# Substitutions in a minibinder against adenylate kinase

The starting design is a 64-residue, three-helix minibinder that lies with its third helix and acidic tail against a Patescibacteria adenylate kinase.

Target: MKKILIFLGPPGSGKGTQAKKIAEKYNYGHISTGDLLRALQTKKKLTTEEKIALEQMKQGQLADDEIIYSLVFKEIDRYLKNGQGVVLDGTIRKVSQAQKFQEYFTAKKMADEALAVEIALPDEESFIRLAGRRVCSRCGEIIPATAGANAFFVCPKCGGELVTRADDDRAVVEKRVREQGNVPLKPIKEFYKALGALKSVDGRQTIQKVDEDVQKILHG

Starting binder: QESEDFEEFKREFVERMREILEESGGDGSMLGALFAEAIANAENEEYRDFLLDMYIDYAYDDDD

Binder L52, Y55, I56 and Y60 pack along the target stretch from T33 to L62. The tail, D61 to D64, meets target R38, R93, R176 and the phosphate-binding loop around K15. All structures and binding effects described here are computed, not measured. Each mutant is built on the incumbent, the best design so far.

## G32->S, D61->S, D64->Y

With these substitutions, the complex is predicted to form less readily. S32 gains a hydrogen bond to target G60, but S61 loses the salt bridge to target R38. Y64 leaves the phosphate-binding loop, a natural anion site, for target I142.

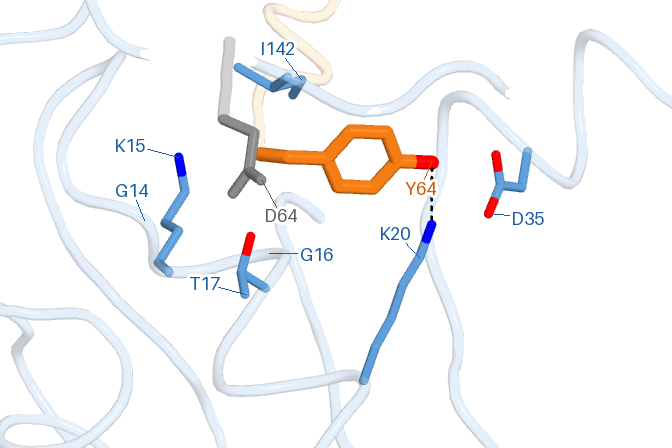
D64->Y with target G14 to T17 and I142; old side chains are gray, new ones orange and target residues blue. These views use one predicted model apiece and draw its polar contacts as dashes; a bond that most other predictions lack is treated as absent in the text.

## R18->E, I39->V, D61->E

This mutant is expected to engage the target about as tightly as the incumbent. V39 still packs against target K58, and E61 keeps the bridge to target R38, though it nears the like-charged target D35. E18 makes only glancing contact.

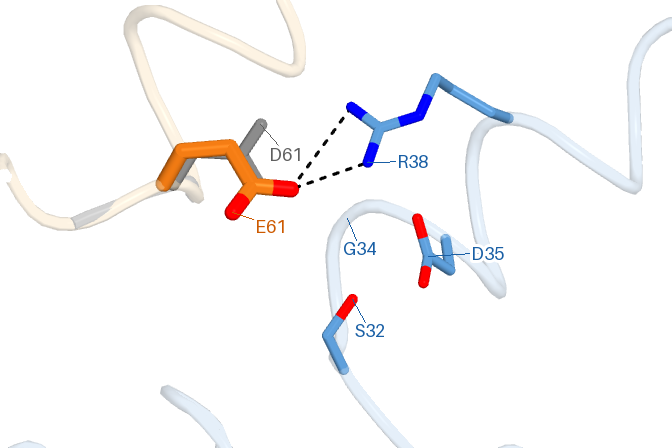
D61->E with target G34, D35 and R38.

## E7->I, A36->G, R48->E

Carrying these substitutions, the design is predicted to bind more strongly and becomes the incumbent. R48 sat beside the like-charged target K58, whereas E48 forms a salt bridge with it, the likeliest source of the gain. G36 gives up packing against target Q59, and I7 has no lasting contact.

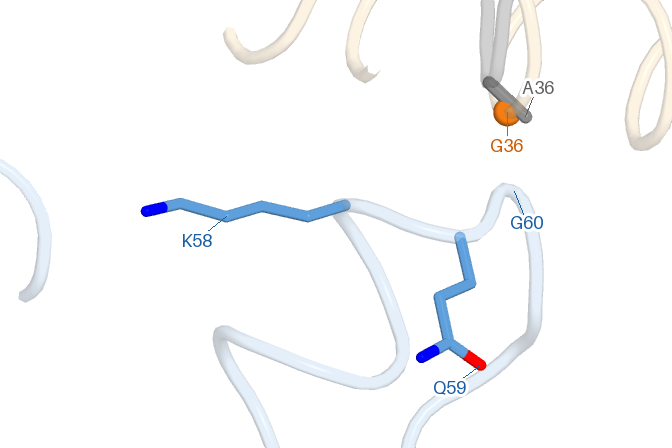
A36->G with target K58, Q59 and G60.

## D57->E, A59->G, D64->G

In predicted binding, this mutant is inferior to the incumbent. E57 loses the bridge to target R38. G64 retains backbone hydrogen bonds but has no carboxylate to offer target K15, G16 and T17. G59 keeps its backbone bond to target R93.

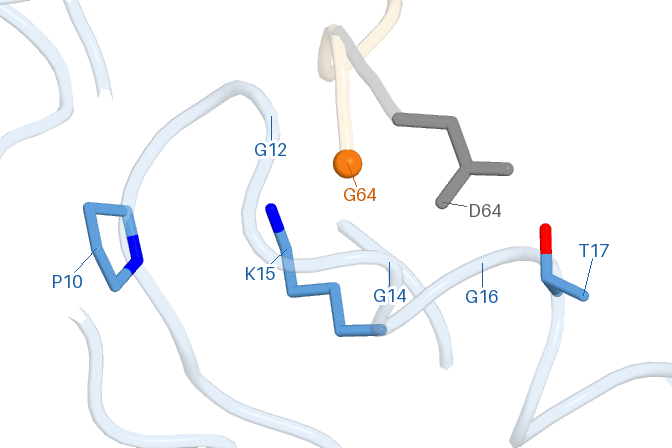
D64->G with target G14 to T17.

## G26->L, Y55->I, Y60->Q

The modelled effect is far worse binding. The mutant cannot be placed reliably, so its contacts are unknown. Y55 had covered target M57, G60 and Q61, and Y60 target T33, L37 and L62. Removing both rings plausibly dismantles the packing core, although L26 may contribute.

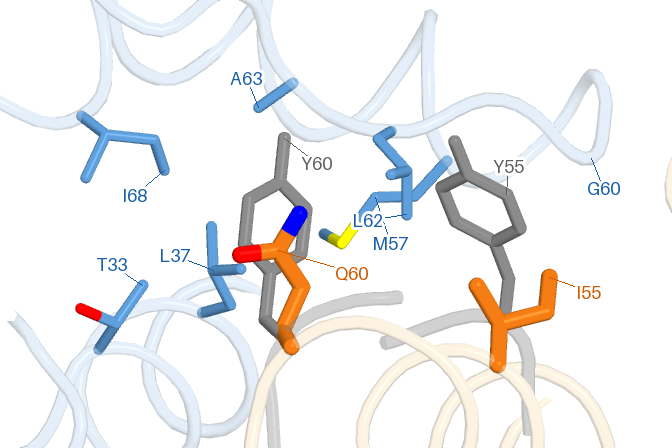
Y60->Q and Y55->I with target T33, L37, M57 and L62.

## G32->K, Y55->F, D64->Q

The complex is predicted to form about as readily as the incumbent's. F55 preserves the ring's packing without the tyrosine's hydrogen bonds, suggesting that the ring matters more than the hydroxyl. K32 only grazes the target. Q64 keeps just a backbone bond to target G14, and the contacts do not explain why this is tolerated.

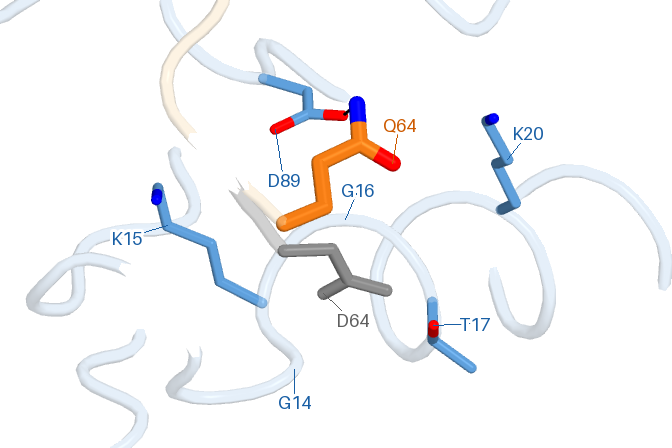
D64->Q with target G14 to T17.

## F35->W, E48->D

The binder bearing this pair is expected to engage the target far less tightly. The shorter D48 no longer bridges to target K58, and W35 adds bulk without new packing. The pose shifts, and the tail loses its bridges to target R38 and K15.

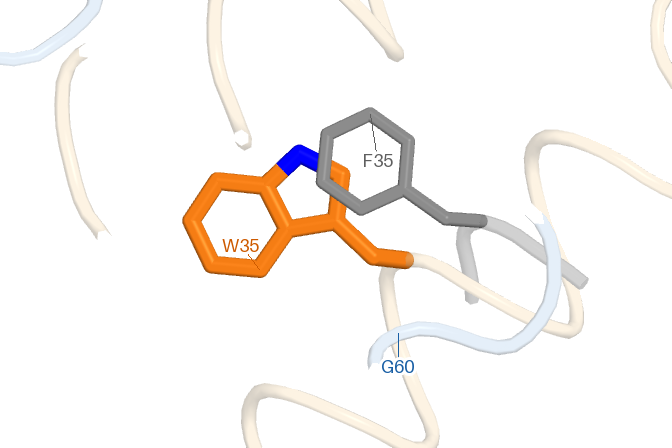
F35->W with target G60.

## D49->E, I56->A, D63->E

This mutant is predicted to be a weaker binder. I56 packed against target G34, L37, R38 and M57, but A56 reaches only R38. That loss presumably outweighs the bridges E63 adds to target R133 and R165. E49 remains peripheral.

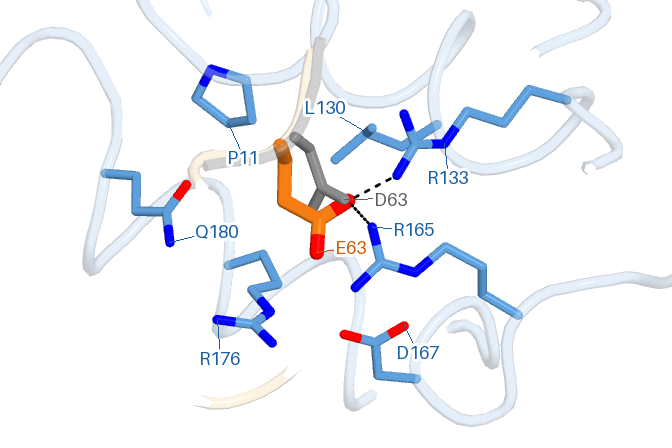
D63->E with target R133, R165 and R176.

## R18->M, I39->W, D57->Q

In computed binding, this mutant is far inferior to the incumbent. Q57 loses the bridge to target R38, and M18 finds no lasting partner. W39 reaches target M57, but binder E48 and L52 lose their hold on target K58, perhaps displaced by the large ring.

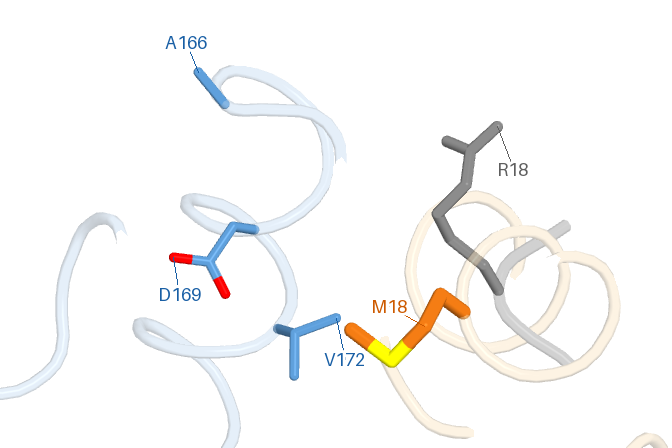
R18->M with target A166, D169 and V172.

## G28->D, D57->K

The prediction is better binding, and this mutant becomes the incumbent. D28 creates a salt bridge to target K175, which also bonds to the backbone of binder G26. K57 trades the bridge to target R38 for a backbone bond to target R176. That bridge is therefore apparently dispensable, and its loss alone may not explain the earlier E57 and Q57 mutants.

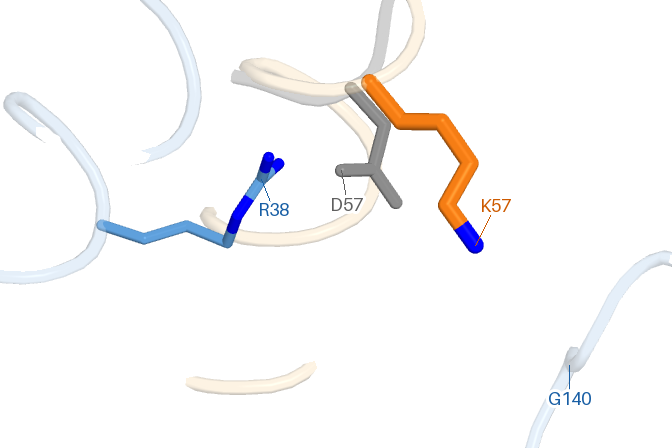
D57->K with target R38 and G140.

## D28->S, D61->E, D64->Q

With these substitutions, the complex is expected to form less readily. S28 gives up the bridge to target K175. E61 keeps target R38 but loses backbone bonds to target R93 and Q180, while Q64 releases target T17. Since E61 and Q64 each appeared in a neutral mutant, S28 is the leading suspect.

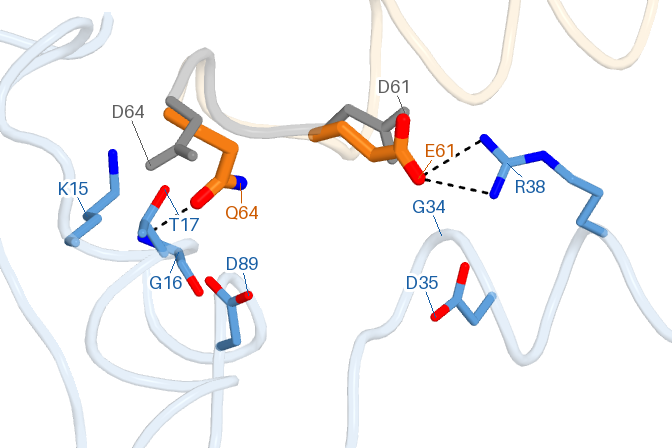
D64->Q and D61->E with target K15 to T17, D35 and R38.

## Y55->L, D63->S

This mutant is predicted to engage the target less tightly. L55 packs only against target M57, losing G60 and Q61, which phenylalanine had retained. S63 keeps its backbone bond to target G12 but forfeits bridges to target R133 and R176. Either loss could be responsible.

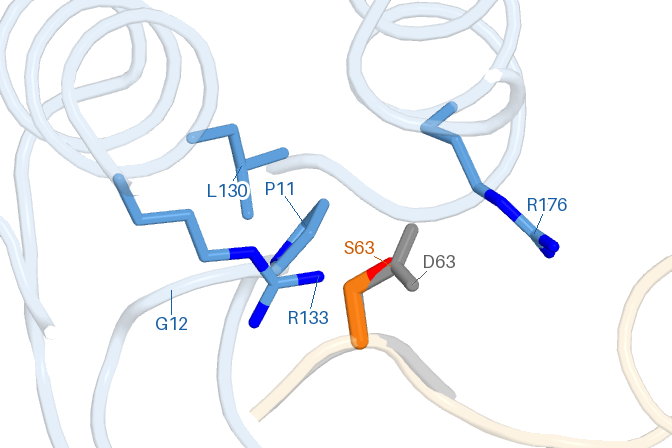
D63->S with target G12, R133 and R176.

## K10->Q, L21->E, D49->E

Carrying these substitutions, the design is predicted to bind more strongly and becomes the incumbent. Neutral Q10 hydrogen-bonds to target R138, which the like-charged lysine only brushed. E21 bridges to target R165 while still packing against target V172. Binder R11 and V14 also settle against target R138 and C139, so the gain probably comes from the first helix rather than the peripheral E49.

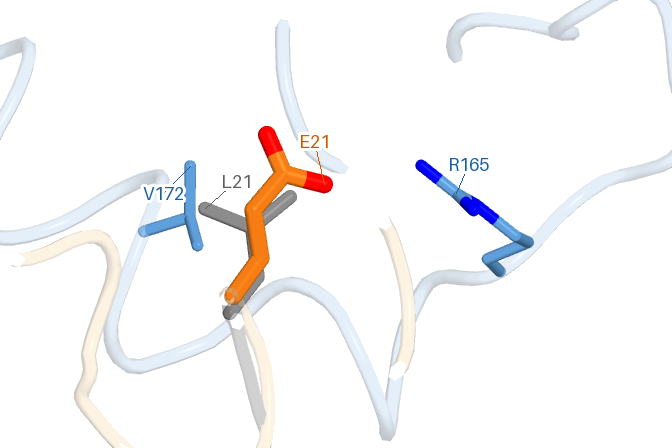
L21->E with target R165 and V172, the old binder laid onto the new pose.

## R18->F, D53->E, M54->I

In predicted binding, this mutant is inferior to the incumbent. F18 exchanges a bridge to target D168 for packing around target V135 and R165. E53 switches its bridge from target K157 to R38, and I54 stays marginal. Binder Y55 loses packing against target Q61, but no single cause stands out.

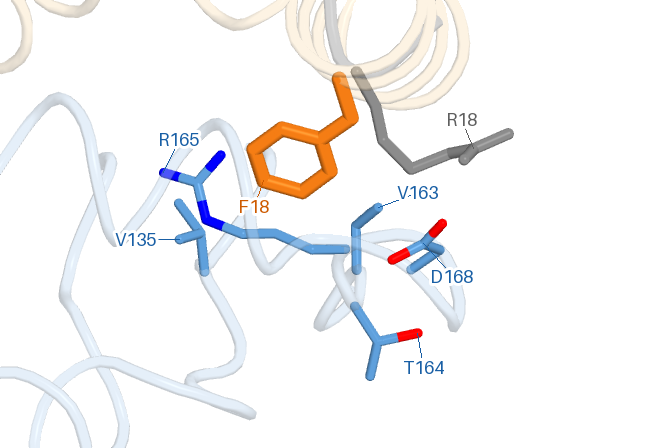
R18->F with target V135, R165 and D168.

## R18->F, E22->R

The modelled effect on binding is about neutral. F18 again gives up target D168, but R22 now bridges to it where E22 had presented a like charge. The relocated positive charge may compensate.

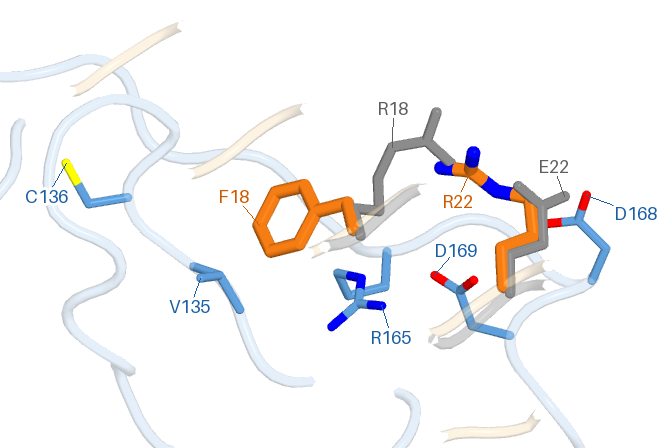
R18->F and E22->R with target V135, R165 and D168.

## I7->Y, R18->Y, Y58->E

With these substitutions, the complex is predicted to form less readily. Y7 still packs against target R138, and E58 gains a bridge to target R176. However, Y18 loses target D168, and binder Q10, R11 and V14 leave target R138 and C139 as their contacts rearrange, which may outweigh the gain.

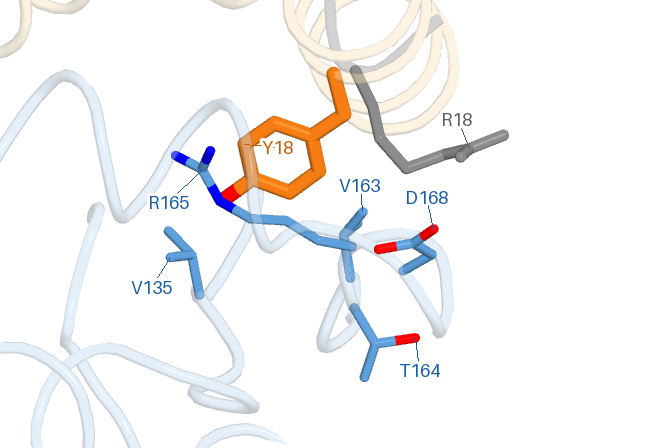
R18->Y with target V135, R165 and D168.

## What the target wants from a binder

The best design carries E7->I, K10->Q, L21->E, G28->D, A36->G, R48->E, D49->E and D57->K. It is predicted to bind far better than the starting design, with a confidently modelled interface.

Final binder: QESEDFIEFQREFVERMREIEEESGGDDSMLGALFGEAIANAENEEYEEFLLDMYIKYAYDDDD

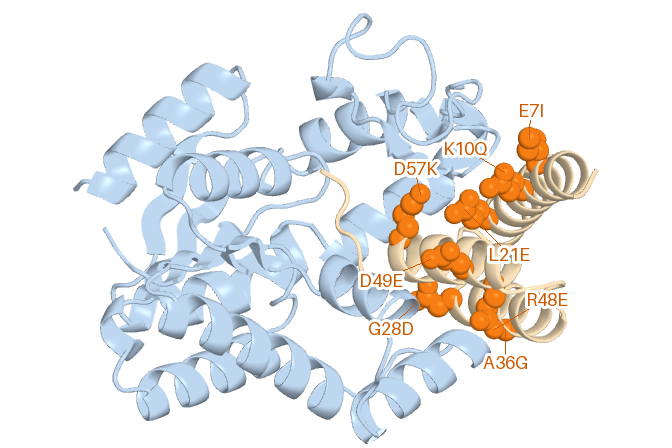
The final complex, with the target pale blue, the binder pale orange and side chains that differ from the start as orange spheres.

Because substitutions came in groups, individual roles remain inferences. The predictions favor a packed third helix: L52, an aromatic ring at binder position 55, a substantial hydrophobic side chain at 56, and tyrosine at 60. They also favor an acidic tail, with binder D61 facing target R38, D62 facing K15 and R93, and D63 facing R133 and R176. Aspartate at 64 suits the phosphate-binding loop, although glutamine is tolerated in one combination.

Around this core, the predictions favor acids that reach the target's basic residues: binder E48 for K58, D28 for K175 and E21 for R165. Neutral Q10 suits target R138. Not every position needs an acid, since binder K57 ends up paired with target E141, and a positive charge at binder 18 or 22 complements target D168.

The predictions argue against shrinking the core side chains, stripping charge from the tail, shortening E48, or placing tryptophan at binder 35 or 39.